# A nanobody against a DUF6894 domain-containing protein

How do you cover a greasy patch of protein when there are acids all around it? Hydrophobic side chains gain from being buried, while a carboxylate gives up its water reluctantly unless it finds a polar partner. Our target, a DUF6894 domain-containing protein from Methylobacterium, presents just this mixture, and we approach it with a nanobody. Every structure and every verdict on binding here is computed, not measured.

Here is the target: MTRFFFDVCSENERISDLEGSFCGNVGLAYREARQMISQMLSAPNETGFDWTAWWVEVMYPDRTTVFRVPFTMASAAG

And here is the starting nanobody: EVQLVESGGGLVQPGGSLTLSCAASGSISEFNLMAWYRQAPGKKRELVAEILRSGSTKYMDSVKGRFTISRDNAKNSVYLQMNSLRAEDTAVYYCAALKLSLRTGLDEHWGQGTLVTVSS

The predicted pose of the binder on its target:
């Protein structure tokens, strides 16, 4: 079990994950990031807010980036 | 429960100026994005201007150089300075506040709108 941090980012904004989540490995952290994106995209979007240039940045506790998941990749079916 | 109240709309001649205000009932520092939208008769609501928590701004092409969005966190208010107004700027203007949550996604808050009429 490793604690990973899942910041939601764009070029100009960052929503920091201050708590983090325990995942068994990097593959499970990837699934968590995709699940986060899916949940966020399912919210009502009356303004037409565009997530296209956003990603989840998955990091170790030392804030070293492990990988990024673009919102467009997680919503490829849509 | 945050409420947004717009003010400053009215009747103005072409080339005139107006300042719209959006007063929030709570802290605006919690919102990732504040924005002005407008809806003209028979048209879809459209984004006019937005300002991020970082201070970065974005404007629709037709208002660039004429409109300025700003915010005052101490007064929990967002403003739209509208200069060189044109007839096509006639619309109901809405203030919106967006909170992005890691788990719930997008939380949208809307004001009730203020009417701007640009007419000779």
């Amino acid at each position: 079990m490793t604690r990973f941090f899942f910041d939601v980012c764009s070029e100009n904004e960052r929503i920091s994950d201050l708590e983090g989540s325990f995942c068994g490995n990097v593959g499970l952290a990837y699934r968590e990031a995709r699940q986060m994106i899916s949940q966020m995209l399912s919210a009502p979007n009356e303004t037409g807010f565009d997530w296209t240039a956003w990603w989840v940045e998955v990091m170790y506790p030392d804030r070293t980036t492990v990988f990024r998941v673009p919102f467009t990749m997680a919503s490829a079916a849509g | 429960e945050v409420q947004l109240v717009e003010s400053g709309g009215g009747l103005v001649q072409p080339g005139g100026s107006l300042t719209l205000s959006c007063a929030a009932s709570g802290s605006i520092s919690e919102f990732n994005l504040m924005a002005w939208y407008r809806q003209a008769p028979g048209k879809k609501r459209e984004l006019v201007a937005e300002i991020l928590r970082s201070g970065s701004t974005k404007y629709m092409d037709s208002v660039k150089g004429r409109f300025t969005i700003s915010r005052d966190n101490a007064k929990n208010s967002v403003y739209l300075q509208m200069n060189s107004l044109r007839a096509e700027d006639t619309a109901v203007y809405y203030c919106a506040a967006l909170k992005l949550s890691l788990r719930t996604g997008l939380d949208e808050h809307w004001g009730q709108g203020t009417l701007v009429t640009v007419s000779s």

Residues are numbered sequentially along each chain, not by an antibody scheme. Each mutant is made from the running best and compared with it, and only an improvement is carried forward.

## CDR3 and its neighbour CDR1

We begin in the binder's CDR3, with proline in place of Leu106. On this prediction, the replacement would make binding no different. Leucine lies against the target's Asn45 and Phe49, whereas proline meets Ala43 and Trp51, and the binder's Trp110 loses its hydrogen bond to target Glu46. The exchange seems roughly even, and we keep leucine.

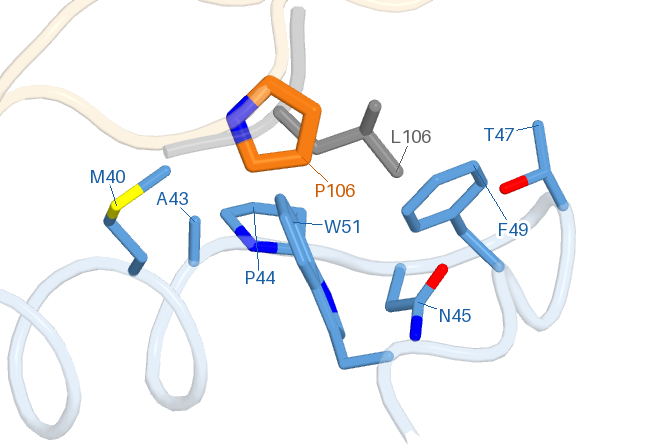
Proline in place of Leu106, with the old side chain gray, the new one orange, and target residues including Ala43, Asn45, Phe49 and Trp51 blue. Throughout, dashed lines are the polar contacts of just the one model drawn; the text counts only contacts that most of the models share.

Next comes valine in place of Ser101, in the same loop. Predicted binding is greatly improved. Both residues only graze the target's Met40, but elsewhere the binder's Asn32 gains a hydrogen bond to target Glu13, and its Arg103 settles against target Met36. Valine branches at the beta carbon, which restricts the backbone, so it may help by shaping the loop. This mutant becomes the running best.

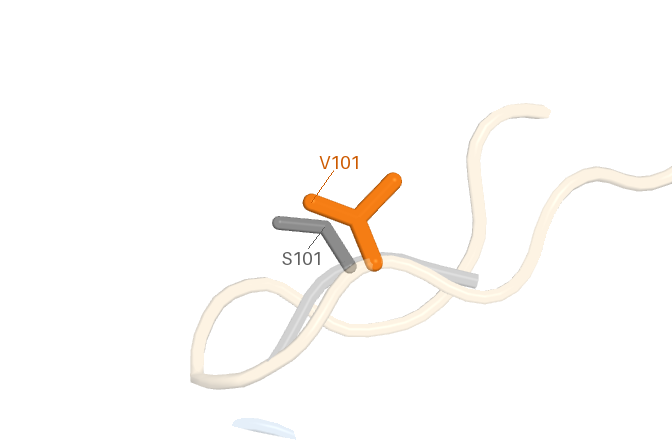
Valine in place of Ser101, with no target residue near enough to draw.

Over in CDR1, we have phenylalanine in place of Asn32. In this model, the binder appears no better or worse at binding. The hydrogen bond to target Glu13 gives way to ring contacts with Glu13, Phe49 and Trp54. Meanwhile the binder's Leu100 and Leu106 lose touch with target Phe49 and Asn45, respectively, so the new packing may merely displace the old. Asparagine stays.

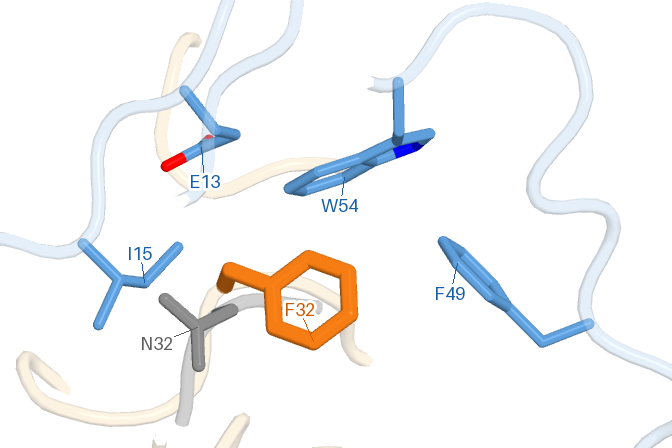
Phenylalanine in place of Asn32, beside the target's Glu13, Ile15, Phe49 and Trp54.

Back in CDR3, with aspartate in place of Val101, the predicted hold on the target weakens sharply. Aspartate, too, only brushes target Met40. But the binder's Arg103 leaves target Glu32 and Met36 for a salt bridge with Glu19, and its Asn32 loses the hydrogen bond to target Glu13, although binder Leu52 and Arg53 pick up contacts there. A charge at 101 plausibly unsettles its neighbours, and we keep valine.

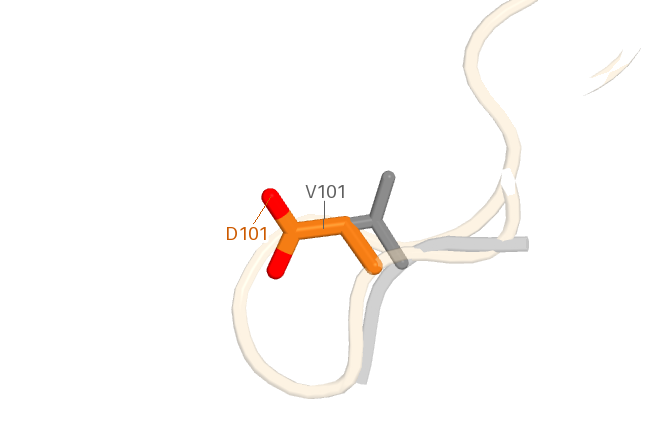
Aspartate in place of Val101, with no target residue within drawing distance.

The binder bearing isoleucine in place of Leu33, in CDR1, is expected to stick about as well as the running best. Either isomer rests against the target's Phe49, which suggests that this contact is indifferent to where the side chain branches. Leucine remains.

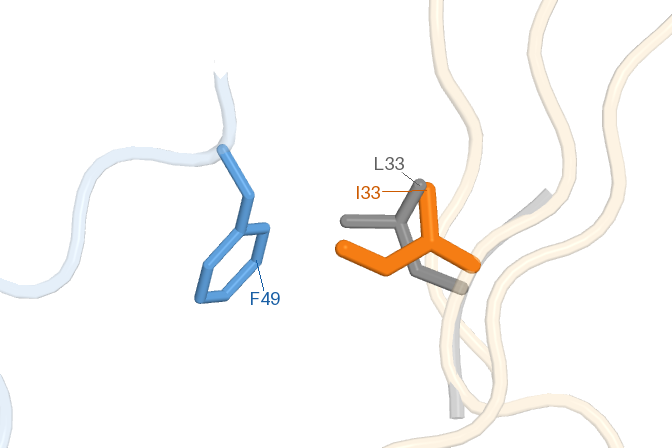
Isoleucine in place of Leu33, next to the target's Phe49.

## Around the target's strands

Now take leucine in place of Ser54, in CDR2. On this prediction, binding would be much the same. Serine skims the target's Glu13, and leucine skims Asn12 and Glu13. At this polar edge, extra hydrocarbon probably finds little to bury itself against, so we retain serine.

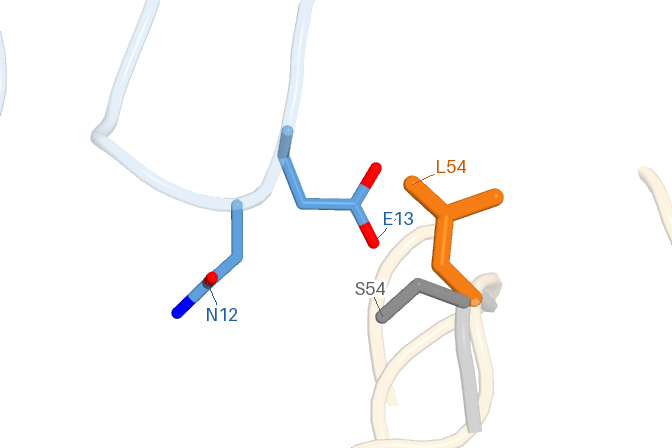
Leucine in place of Ser54, near the target's Asn12 and Glu13.

What about valine in place of Leu100, in CDR3? Binding is improved, at least as computed. Leucine touches the target's Ile15, Phe49, Trp51 and Trp54. Valine gives up Phe49 and keeps the rest, while the binder's Arg53 gains a backbone hydrogen bond with target Glu13. The shorter side chain may sit more comfortably in this hydrophobic cluster. We carry Val100 forward alongside Val101.

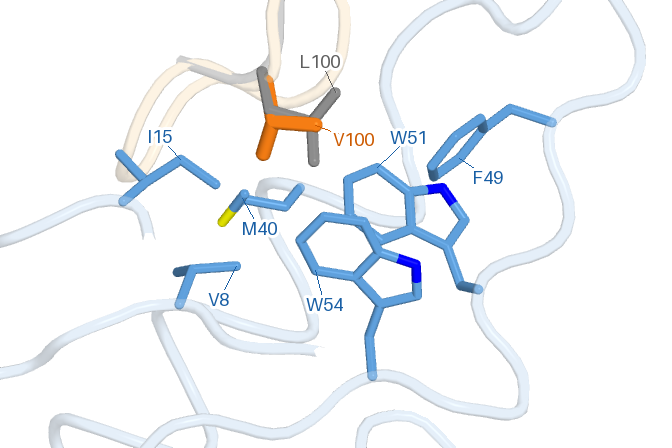
Valine in place of Leu100, among the target's Ile15, Phe49, Trp51 and Trp54.

In this model, tyrosine in place of Leu52 appears to leave binding where it was. This CDR2 leucine leans on the target's Asn12, whereas tyrosine finds no lasting partner. The binder's Asn32 gains some packing against target Glu13, so the loss may be either offset or unimportant. Leucine is kept.

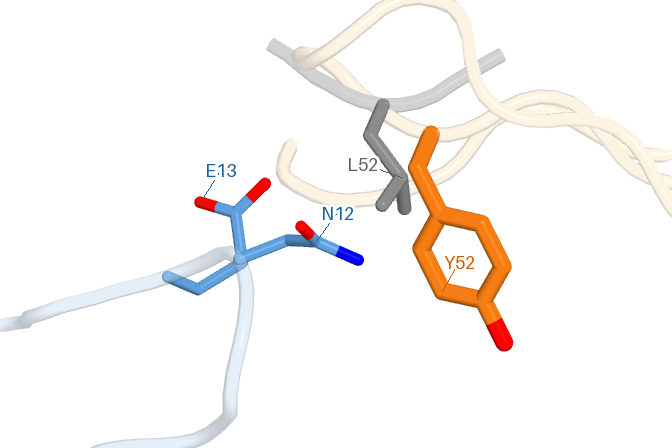
Tyrosine in place of Leu52, with the target's Asn12 and Glu13.

When we put glycine in place of Leu102, in CDR3, binding is expected to weaken severely. Leucine reaches the target's Val8 and Ile15 on the strands, Asp17 in a loop and Met36 on a helix. The glycine mutant cannot be placed reliably on the target, so we have no new contacts to read. Losing the side chain probably leaves a hydrophobic gap and loosens the loop. Leu102 stays.

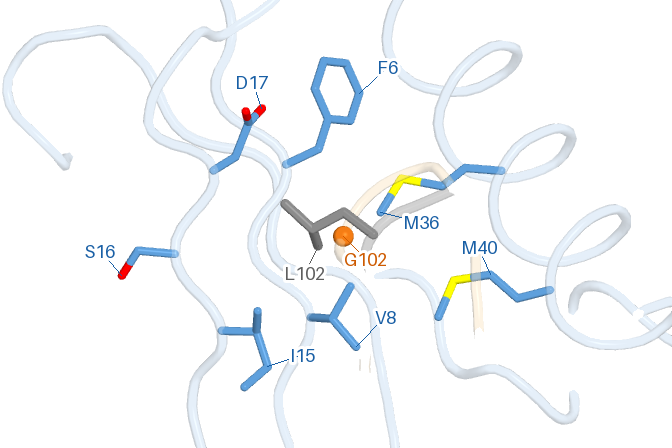
Glycine in place of Leu102, amid the target's Val8, Ile15, Asp17 and Met36.

Returning to CDR1, the binder with tryptophan in place of Asn32 is predicted to stick far worse than the running best. Asparagine here hydrogen-bonds to target Glu13 and touches Ile15. Tryptophan instead lies against Glu13, Phe49 and Trp54, and the binder's Arg53 loses its backbone hydrogen bond with Glu13. Phenylalanine reaches the same residues without penalty, so the larger ring may be the trouble, although that earlier mutant also differs in having Leu100. We keep asparagine.

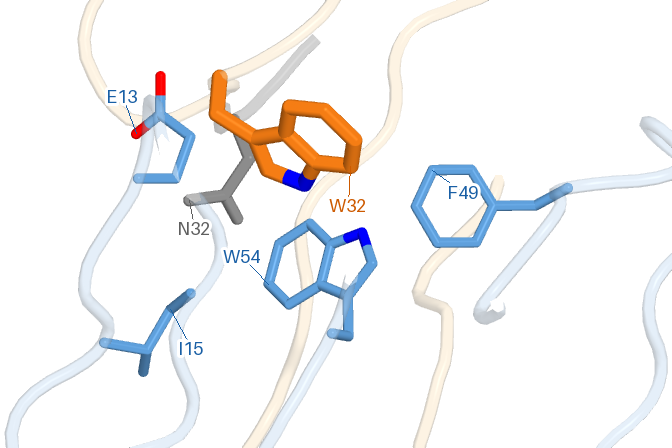
Tryptophan in place of Asn32, beside the target's Glu13, Ile15, Phe49 and Trp54.

Consider phenylalanine in place of Val100. On this prediction, it would make binding much weaker. The ring keeps valine's target partners, Ile15, Trp51 and Trp54, and adds Phe49. Yet in CDR2, Leu52 parts from target Asn12 and Arg53 loses a salt bridge with target Glu13. I infer that bulk in the cluster pushes the neighbouring loop out of position. Valine holds its place.

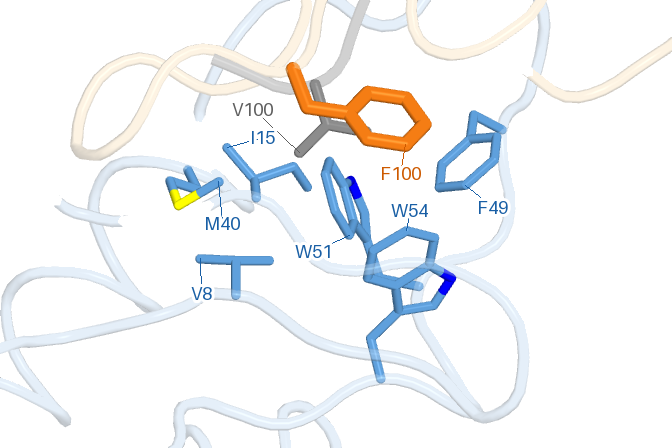
Phenylalanine in place of Val100, among the target's Ile15, Phe49, Trp51 and Trp54.

## CDR3 along the target's helix and adjoining loop

We move to valine in place of Leu98, near the base of CDR3. Modelled binding is improved by a wide margin. Both side chains contact the target's Thr47 and Phe49. Around them, binder Val100 now reaches Phe49, and binder Ser54 takes over from Leu52 against target Asn12. A smaller residue may let the surfaces seat better, though these modest shifts do not fully explain so large a gain. This is our new running best.

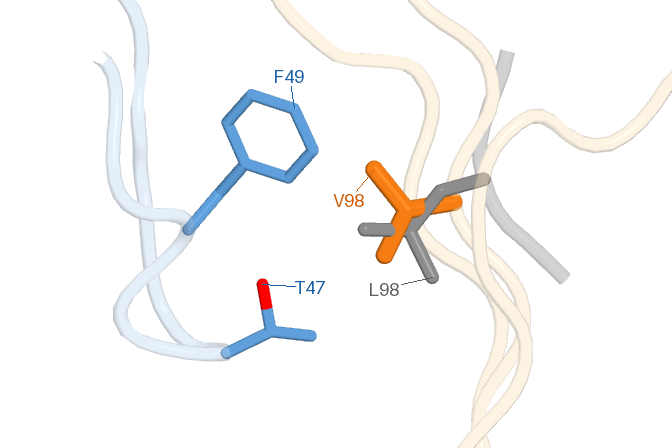
Valine in place of Leu98, against the target's Thr47 and Phe49.

In this model, leucine in place of Thr104 leaves the binder neither better nor worse at binding. Each makes only glancing contact with the target's Gln39, Met40 and Ala43, so the added hydrocarbon probably goes unused. Threonine stays.

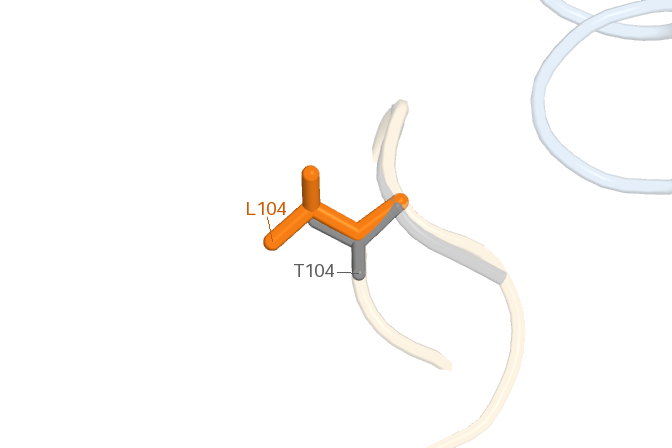
Leucine in place of Thr104, with no target residue close enough to show.

With isoleucine in place of Val100, predicted binding persists essentially unchanged. Both nestle among the target's Ile15, Phe49, Trp51 and Trp54, although binder Val98 loses contact with Phe49. Since leucine and phenylalanine each rank below valine, this position seems to prefer a compact, beta-branched shape. We continue with valine.

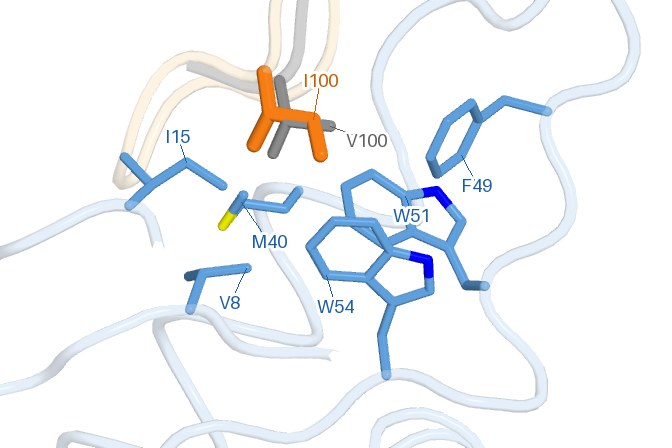
Isoleucine in place of Val100, surrounded by the target's Ile15, Phe49, Trp51 and Trp54.

The binder carrying tryptophan in place of Gly105 is computed to hold on much less well than the running best. Glycine sits lightly by the target's Met40, Ala43 and Trp51, while tryptophan, for all its size, only brushes Ala43. Salt bridges appear from binder Arg45 to target Glu46 and from binder Arg103 to target Asp17, but binder Asn32 loses its hydrogen bond to Glu13. The loop may need glycine's smallness or flexibility, and glycine is retained.

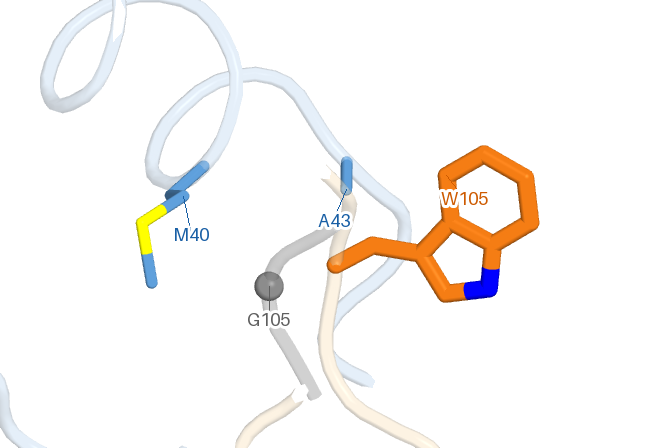
Tryptophan in place of Gly105, near the target's Met40 and Ala43.

Then we have aspartate in place of Glu108. On this prediction, binding would be weaker. Glutamate runs along the target's Asn45, Glu46 and Thr47, hydrogen-bonding to the backbone of Glu46 and Thr47 and to the Thr47 side chain, despite the like charge on Glu46. Aspartate keeps only the bond to the Glu46 backbone. It has the same charge but is a methylene shorter, so reach is the likely issue. We keep glutamate.

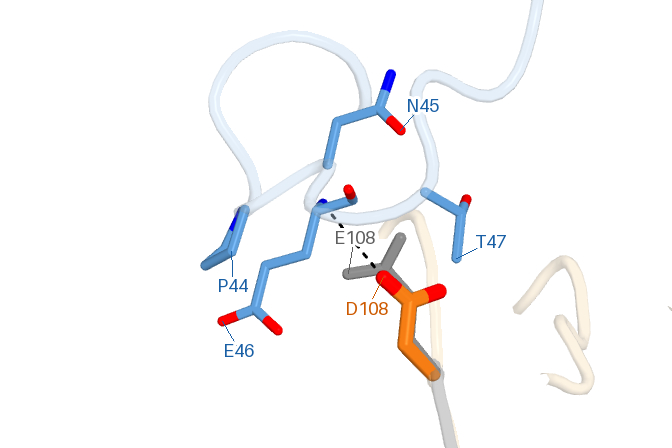
Aspartate in place of Glu108, alongside the target's Pro44, Asn45, Glu46 and Thr47.

Now put glutamate in place of Arg103. Predicted binding is drastically reduced. Arginine forms a salt bridge with the target's Glu32, hydrogen-bonds to Ser21 and lies across Met36. No trustworthy bound arrangement emerges for the mutant, but reversing the charge would presumably turn attraction to Glu32 into repulsion. Arginine remains.

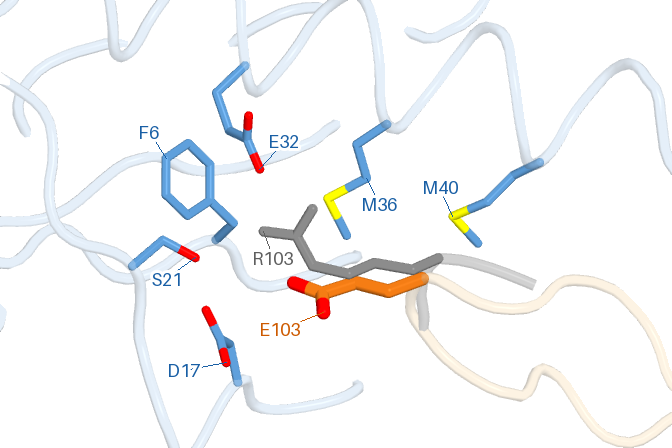
Glutamate in place of Arg103, laid onto the earlier design's pose, with target residues including Asp17, Ser21, Glu32 and Met36.

## The interface as a whole

The best design overall carries valine in place of each of Leu98, Leu100 and Ser101, and it is predicted to bind far better than the start.

Here is its sequence: EVQLVESGGGLVQPGGSLTLSCAASGSISEFNLMAWYRQAPGKKRELVAEILRSGSTKYMDSVKGRFTISRDNAKNSVYLQMNSLRAEDTAVYYCAAVKVVLRTGLDEHWGQGTLVTVSS

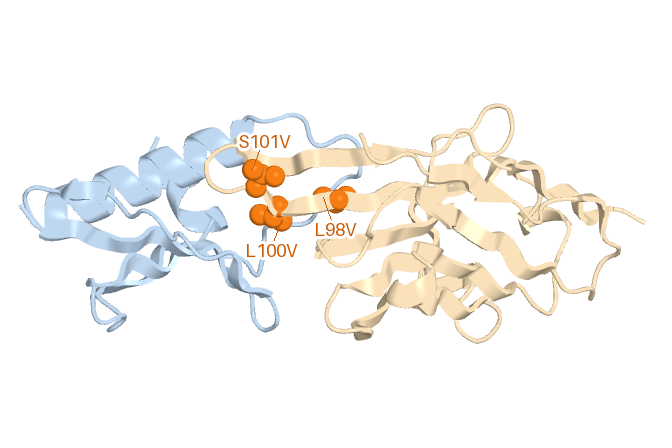
The whole final complex, with the target pale blue, the binder pale orange, and the side chains that differ from the start as orange spheres.

So what does this target want? The predictions favor a CDR3 that meets its hydrophobic surface with aliphatic side chains of modest size: Val98 against the target's Thr47 and Phe49, valine or isoleucine at 100 in the aromatic cluster, and Leu102 between strands and helix. They also favor valine at 101, perhaps for the shape it gives the loop.

Around that core, they favor polar partners with suitable charge and reach. The binder's Arg103 pairs with target Glu32, its Glu108 bonds to the target loop at Glu46 and Thr47, and its Asn32 and Arg53 engage target Glu13. Binder Leu33 and Leu106 help cover the target's Phe49, with some tolerance for replacement, while framework residues Tyr37 and Trp110 flank the target's Thr47.

The larger side chains tried at binder positions 52, 54 and 104 bring no predicted benefit. What the predictions advise against is tryptophan at 32 or 105, phenylalanine at 100, an acid at 101 or 103, a shorter acid at 108, and removing the side chain at 102.